Lab notes: an antibody Fv against ribosomal protein L22 like 1

A tryptophan in a loop is the landmark of this site. It offers a broad, greasy, aromatic surface, with isoleucines and a tyrosine also in reach, while a pair of acidic residues gives another part of the site a negative charge. A binder here has to satisfy both characters at once. The target is ribosomal protein L22 like 1, and the binder is an antibody Fv with a heavy chain (HC) and a light chain (LC). Every structure and every outcome below is computed from predicted models; nothing has been measured at the bench.

Target sequence: MAPQKDKKPKKSTWKFNLDFTHPIEDGIFDSGNFEQFLREKVKVNGKTGNLGNVVHIECFKNKITVVSEKQFSKRYLKYLTKKYLKKNNLRDWLRVVASDKETYELRYFQISQDEDGSESED
Starting Fv, the first reference: VH: QVQLVQSGAEVKKPGSSVKVSCKASGGTILIPSLSWVRQAPGQGLEWMGWIAPIQGKTNYAQKFQGRVIITADESSNTAYMELNSLKSEDTAVYYCAKKTYYYDRYSGKEISREGAIWGQGTMVTVSS VL: DIVLTQTPLSLPVSLGDQASISCRSSQSLLDSNGVNKLHWYLQKPGQSPKLLIYKASNRVSGVPDRFSGSGSGTDFTLKISRVEAEDLGVYFCSQNLEAPTYTFGAGTKLELK

Structure prediction before any mutation:
Amino acid sequence: MAPQKDKKPKKSTWKFNLDFTHPIEDGIFDSGNFEQFLREKVKVNGKTGNLGNVVHIECFKNKITVVSEKQFSKRYLKYLTKKYLKKNNLRDWLRVVASDKETYELRYFQISQDEDGSESED
Amino acid sequence: QVQLVQSGAEVKKPGSSVKVSCKASGGTILIPSLSWVRQAPGQGLEWMGWIAPIQGKTNYAQKFQGRVIITADESSNTAYMELNSLKSEDTAVYYCAKKTYYYDRYSGKEISREGAIWGQGTMVTVSS
Amino acid sequence: DIVLTQTPLSLPVSLGDQASISCRSSQSLLDSNGVNKLHWYLQKPGQSPKLLIYKASNRVSGVPDRFSGSGSGTDFTLKISRVEAEDLGVYFCSQNLEAPTYTFGAGTKLELK
Repeated sequence: MAPQKDKKPKKSTWKFNLDFTHPIEDGIFDSGNFEQFLREKVKVNGKTGNLGNVVHIECFKNKITVVSEKQFSKRYLKYLTKKYLKKNNLRDWLRVVASDKETYELRYFQISQDEDGSESED
Repeated sequence: QVQLVQSGAEVKKPGSSVKVSCKASGGTILIPSLSWVRQAPGQGLEWMGWIAPIQGKTNYAQKFQGRVIITADESSNTAYMELNSLKSEDTAVYYCAKKTYYYDRYSGKEISREGAIWGQGTMVTVSS
Repeated sequence: DIVLTQTPLSLPVSLGDQASISCRSSQSLLDSNGVNKLHWYLQKPGQSPKLLIYKASNRVSGVPDRFSGSGSGTDFTLKISRVEAEDLGVYFCSQNLEAPTYTFGAGTKLELK
């Protein structure tokens, strides 16, 4: 039996979500293909394919959650998402928009309206 | 604001085919996806299938699999539903429908409203 | 596979009555985000359906506040607090939990006694 390894507590865990509810429901986004793309493209220590137990990707029907034990920026997730959208000819239709501090949403370009929602003041 | 205008009424014989058009104005037919729904006289609504034109992807209700073909043409901004091997029970009004979306600033999220835009309907009568 | 059962199928009323229409689903319509994928439509004679309530309880802009939707999971209700003549027609519930697939209830005809 290998010796039990004492892990130095890491203060920071980075957790970010990608919500693609509308594109999934409309059949223009394939969450399985996107999950595989992330697993292949996320770099850990400068290398792809090196997720190990450092980066965890969980895909639920309408959302992907990325949890990292090493520094992982929200902007890096946006970058990878944009790269995926371009590869799949979706950049003209979908944009990656922050919906809160930990979440990006895939929002339709050119067709979203404010007309029936409540007005909000930020 | 997208509006959907459908082709006119048709009378068909059993065994023939019909192709109903649905033209968008004030927006593109390409996005979001578009559904076809029918209603036999005095009956309820029945989803037939839909198309995601950007990806060329379709999904058909099992009842219509093999008989329905849904397409879209970007240049004419028009979707089509073709139903083959017509039977008398296919007599119905055929509708195209799309979602709308709005941004809710309180939640910070894009919100969908299902079936908010409908074409006016196309009556297809199948009779001997 | 998701079946929606509406009751009653016919609802005779007098103008000014309260009306209540039920839609029961064969399985929960809550999605992974906790959203009820249940919607209500009104179809008047000779017209296409019109969306009234989406996601169980949200009124579409321009729909009078005498309409209210409630319920969650498998049991949903549409209420009209005071029926007006323009409210007469057939009401449908629909679900799209397993988008892109939709199913509809059989409809409830709201009509004058």

Residues are numbered sequentially along each chain, not by an antibody scheme. The landmark is target Trp93, with Ile28, Tyr108 and Ile111 as the other greasy contacts; the acidic pair is Glu25 and Asp26. In the starting model, HC Leu30, Ile31 and Ile54 rest against Trp93, while HC Lys99 and LC Lys37 form salt bridges with the acids.

Round one makes HC Pro32Lys+Gly108Gln. Pro32, in the first HC loop, lies against target Ile111; Gly108, in the third, only skims Glu105 and Arg107. The pair is a predicted loss for binding, and the reference stays. The model settles on no reliable placement for either new side chain. A likely factor is that lysine puts a charge where a compact, nonpolar proline met an isoleucine, though the pair cannot be separated.

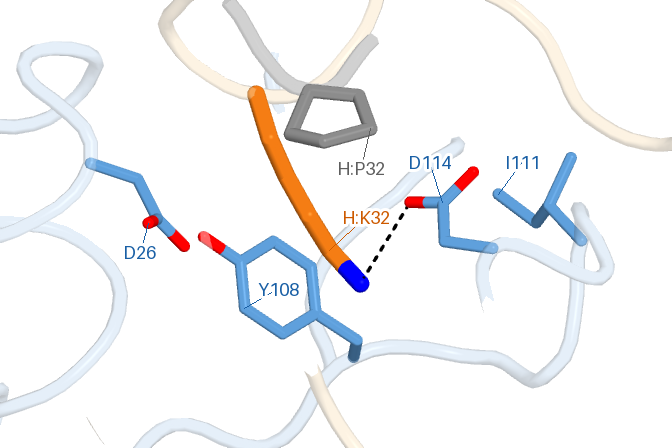
HC Pro32Lys near target Asp26, Tyr108, Ile111 and Asp114, with the old side chain gray, the new one orange and the target blue. Only one of the repeated predictions is pictured each time, with dashes for its possible hydrogen bonds; the description keeps to bonds found in a majority of the models.

Round two makes HC Ile54Gln+Tyr106Leu. Ile54, in the second HC loop, sits against Trp93; Tyr106, in the third, comes only loosely near Ser118. The pair is predicted to weaken binding to the target by a wide margin, so the reference is kept. Again the new contacts cannot be read with confidence. Glutamine is polar where isoleucine offered Trp93 a greasy face, which may account for part of the drop.

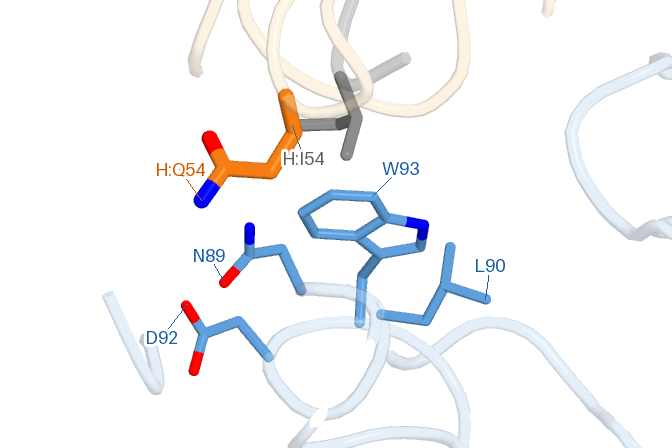
HC Ile54Gln beside target Asn89, Leu90, Asp92 and Trp93.

Round three makes HC Ile31Pro+Tyr103Thr. Ile31 touches Trp93, Tyr108 and Ile111 together; Tyr103 lies on Arg107 and shares a backbone-to-backbone hydrogen bond with Gln113. Carrying the pair, the binder is probably weaker than the reference, which is retained. The new placements are uncertain. Proline has less side chain than isoleucine to cover three greasy neighbors, a possible reason, but the threonine's share is unknown.

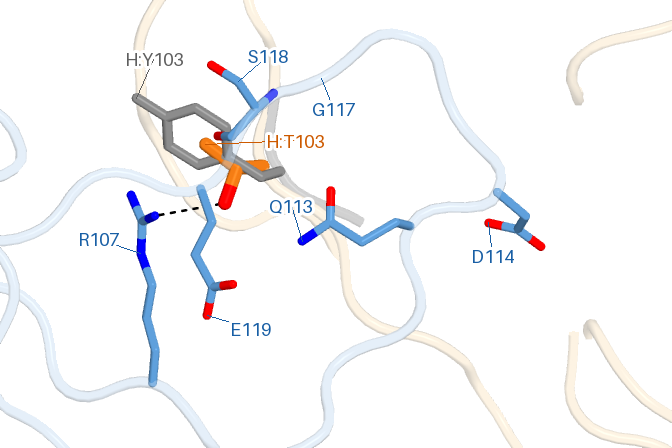
HC Tyr103Thr near target Arg107, Gln113, Asp114, Gly117, Ser118 and Glu119.

Round four makes HC Tyr101Leu+Tyr102Leu in the third HC loop. Tyr101 covers His22, Tyr108 and Ile111 and hydrogen-bonds to Asp26; Tyr102 rests on Gln113 and Asp114. Carrying both leucines, the binder is expected to attach to the target less firmly, and the reference does not move. No dependable new contacts emerge. Leucine has no hydroxyl and cannot replace the side-chain hydrogen bond to Asp26, which probably matters.

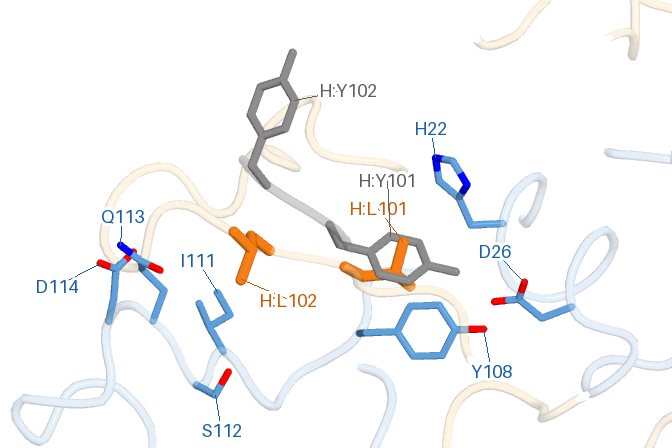
HC Tyr101Leu and Tyr102Leu near target His22, Asp26, Tyr108, Ile111, Ser112, Gln113 and Asp114.

Round five makes HC Ser33Asp+Gln55Gly. Ser33, in the first HC loop, sits against Asp26; Gln55, in the second, lies on Ile28. The pair is a large predicted loss for binding, and the reference stands. The modelled contacts are too unsure to interpret. Aspartate would place a negative charge near the target's own Asp26, so repulsion is a reasonable suspect, while glycine gives up the side chain that covered Ile28.

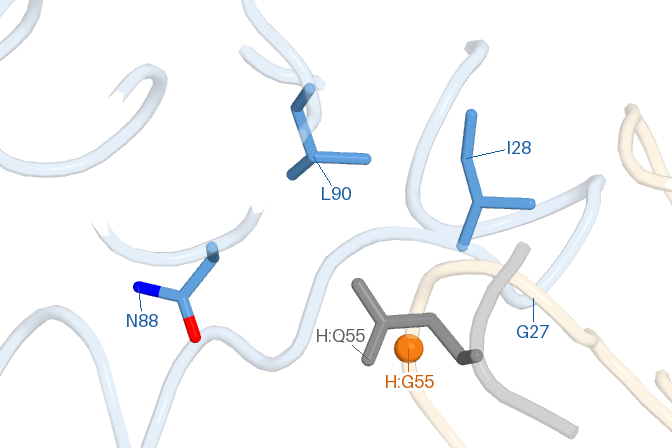
HC Gln55Gly near target Gly27, Ile28, Asn88 and Leu90.

Round six makes HC Asp104Asn+Glu110Asn, both in the third loop. Asp104 hydrogen-bonds to Ser118. Glu110 lies against His22, Arg107 and Tyr108, with hydrogen bonds to Ser112 and to the backbone of Tyr108. The pair is predicted to leave binding to the target about unchanged, so it is not carried forward. Asn104 now bonds to the backbone of Glu119, and Asn110 bonds to Glu105 while keeping Arg107. Contacts from Ile31 and Pro32 to Ile111 disappear. Polar contacts seem to be traded for others of similar worth.

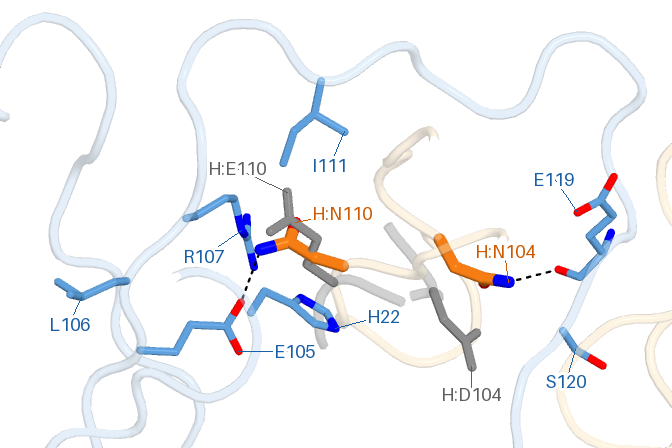
HC Glu110Asn and Asp104Asn near target His22, Glu105, Leu106, Arg107, Ile111, Glu119 and Ser120.

Round seven makes HC Gln55Ser+LC Pro100Phe. Gln55 still covers Ile28; LC Pro100, in the third LC loop, only grazes Glu25. Carrying the pair, the binder is probably stronger than the reference, and it becomes the new reference. Ser55 hydrogen-bonds to the backbone of Gly27, and Phe100 settles on that same glycine. The larger aromatic ring plausibly fills space that proline left open, though the serine may contribute as much.

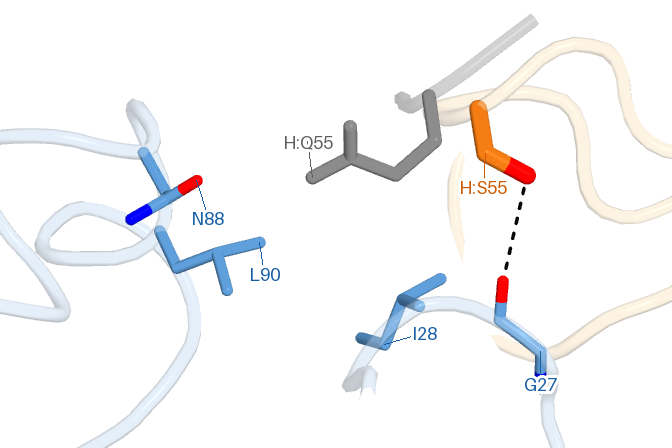
HC Gln55Ser near target Gly27, Ile28, Asn88 and Leu90.

Round eight makes HC Ile31Val+Tyr103Thr. Ile31 holds its three greasy neighbors, Trp93, Tyr108 and Ile111; Tyr103 lies on Arg107. Carrying the pair, the binder is expected to attach to the target more firmly, and both substitutions enter the reference. Val31 keeps all three neighbors, while Thr103 is left with only a loose approach to Arg107. Valine is still branched and greasy, which fits its easy replacement of isoleucine. The contacts do not show where the improvement comes from.

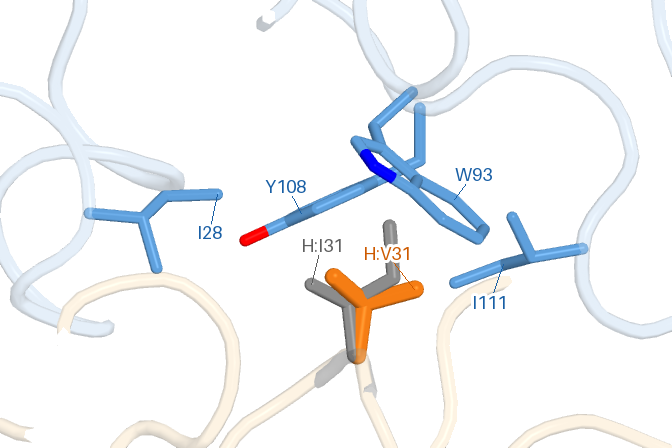
HC Ile31Val near target Ile28, Trp93, Tyr108 and Ile111.

Round nine makes HC Ser55Lys+Glu110Tyr. Ser55 bonds to the backbone of Gly27. Glu110 now hydrogen-bonds to His22 and to the backbone of Tyr108, and lies against His22 and Arg107. The pair is a predicted gain for binding and becomes the reference. Lys55 lies along Ile28. Tyr110 keeps the bond to the Tyr108 backbone, reaches His22 through its own backbone, and covers Glu105 as well as His22 and Arg107. The broader aromatic side chain may explain some of the gain; lysine's part is not isolated.

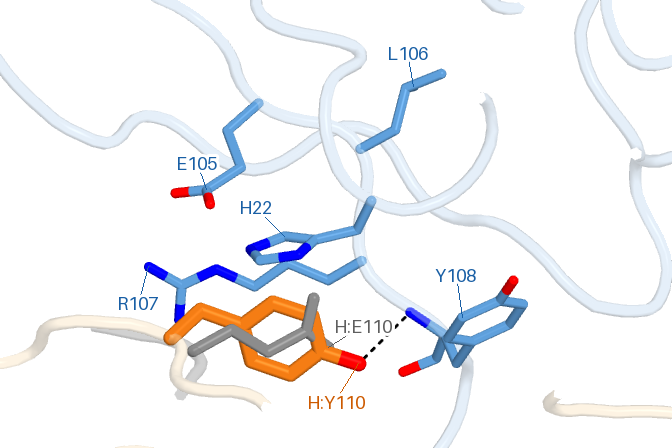
HC Glu110Tyr near target His22, Glu105, Leu106, Arg107 and Tyr108.

Round ten makes HC Tyr110His+LC Ser32Pro. Tyr110 has the contacts just described; LC Ser32, in the first LC loop, rests on Lys61. The pair is predicted to weaken binding to the target, and the reference remains. His110 keeps His22 and Arg107 and gains Ile111, but loses Glu105 and the bond to the Tyr108 backbone. Pro32 still meets Lys61. The smaller ring at 110 covering less of the strand is a plausible cause.

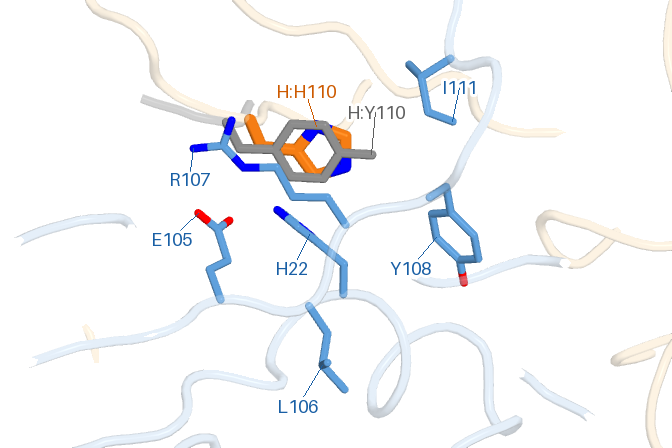
HC Tyr110His near target His22, Glu105, Leu106, Arg107, Tyr108 and Ile111.

Round eleven makes LC Ser32Thr+Asn33Tyr. Ser32 rests on Lys61, and Asn33 is only loosely near Thr21 and Lys61. Carrying the pair, the binder is probably much weaker than the reference, which is kept. Tyr33 does cover Thr21 and Lys61, but Thr32 finds no stable partner and the whole binder shifts. HC Leu30 leaves Trp93, Val31 leaves Ile111, and Ser33 loses its bond to Asp26. The bulk of tyrosine may force that shift, at the cost of contacts elsewhere.

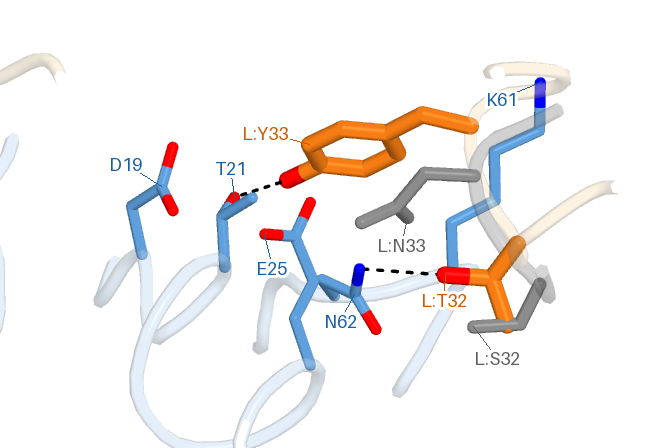
LC Asn33Tyr and Ser32Thr near target Asp19, Thr21, Glu25, Lys61 and Asn62, with the old binder laid onto the new pose.

Round twelve makes HC Ile54Phe+Tyr101Arg. Ile54 lies on Ile28 and Trp93; Tyr101 covers His22, Asp26 and Tyr108 and hydrogen-bonds to Asp26. Carrying the pair, the binder is expected to attach to the target far less firmly, and the reference holds. Arg101 forms salt bridges with Glu25 and Asp26, yet Phe54 finds no stable contact and the pose moves. New charge pairing apparently does not repay the greasy contacts lost at Trp93 and Ile111.

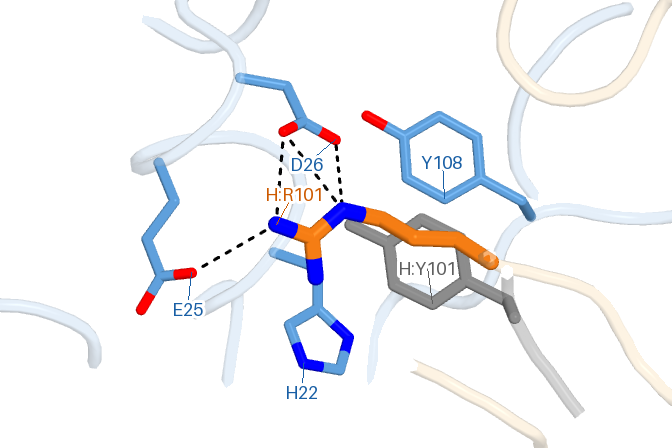
HC Tyr101Arg near target His22, Glu25, Asp26 and Tyr108.

Round thirteen makes HC Lys55Leu+Thr103Tyr. Lys55 lies along Ile28; Thr103 is loosely near Arg107. The pair is a large predicted loss for binding, and the reference is unchanged. Neither new side chain has a trustworthy placement, so the contacts do not explain the result. A greasy leucine might have been expected to suit Ile28, which shows how little a single neighbor can settle.

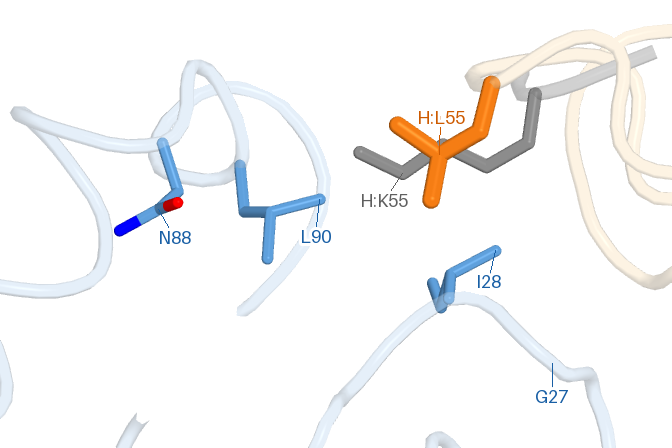
HC Lys55Leu near target Gly27, Ile28, Asn88 and Leu90.

Round fourteen makes HC Ile54Phe+Lys55Arg. Ile54 covers Ile28 and Trp93, and Lys55 lies on Ile28. The pair is predicted to weaken binding to the target by a wide margin, so it is not adopted. Phe54 touches Ile28, Leu90 and Trp93, but Arg55 only nears Asn88. The pose shifts, and Val31 loses Ile111 while Ser33 and Trp50 lose Asp26. The extra size of the new side chains may be what displaces the binder.

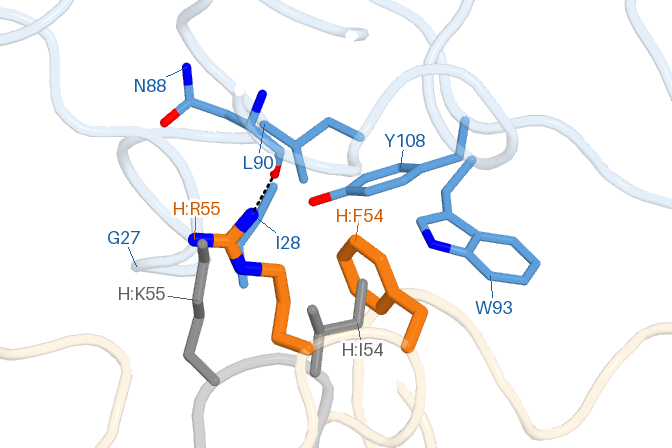
HC Ile54Phe and Lys55Arg near target Gly27, Ile28, Asn88, Leu90, Trp93 and Tyr108.

The best design is the one from round nine. It carries HC Ile31Val, Gln55Lys, Tyr103Thr and Glu110Tyr with LC Pro100Phe, and is predicted to bind far better than the starting Fv, through an interface modelled with moderate confidence.

Final Fv: VH: QVQLVQSGAEVKKPGSSVKVSCKASGGTILVPSLSWVRQAPGQGLEWMGWIAPIKGKTNYAQKFQGRVIITADESSNTAYMELNSLKSEDTAVYYCAKKTYYTDRYSGKYISREGAIWGQGTMVTVSS VL: DIVLTQTPLSLPVSLGDQASISCRSSQSLLDSNGVNKLHWYLQKPGQSPKLLIYKASNRVSGVPDRFSGSGSGTDFTLKISRVEAEDLGVYFCSQNLEAFTYTFGAGTKLELK

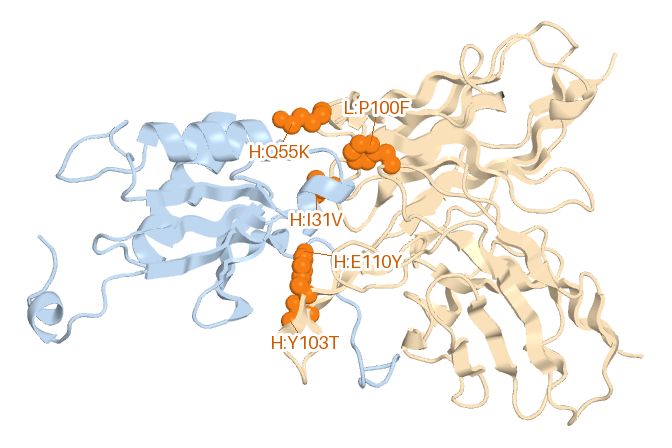
The whole final complex, target pale blue and binder pale orange, with the side chains that differ from the start as orange spheres.

What this target wants, as far as the predictions go, is a snug greasy patch around Trp93, Ile28 and Ile111, joined to polar and positive contacts at the acidic pair. At HC 31 they favor a branched greasy residue, valine or isoleucine, and at HC 54 isoleucine: glutamine and the larger phenylalanine appear only in much weaker pairs. HC Pro32 and Ser33 are best left alone, with particular caution about a negative charge facing Asp26. HC 101 favors tyrosine, which combines a ring with a hydrogen bond to Asp26; leucine and arginine both come in weaker pairs. HC 110 favors tyrosine over histidine, with glutamate and asparagine about equal in the earlier background. HC 55 is touchy: serine and then lysine arrive with gains, while glycine, leucine and arginine arrive with large losses. Threonine at HC 103 is acceptable in the improved design, and LC 100 favors phenylalanine. Bulk at LC 33 is a risk. HC Lys99 and LC Lys37 pair with the acids and are never varied, so keeping them is sensible but untested. Because every round changes two residues, each of these lessons is a lean, not a proof.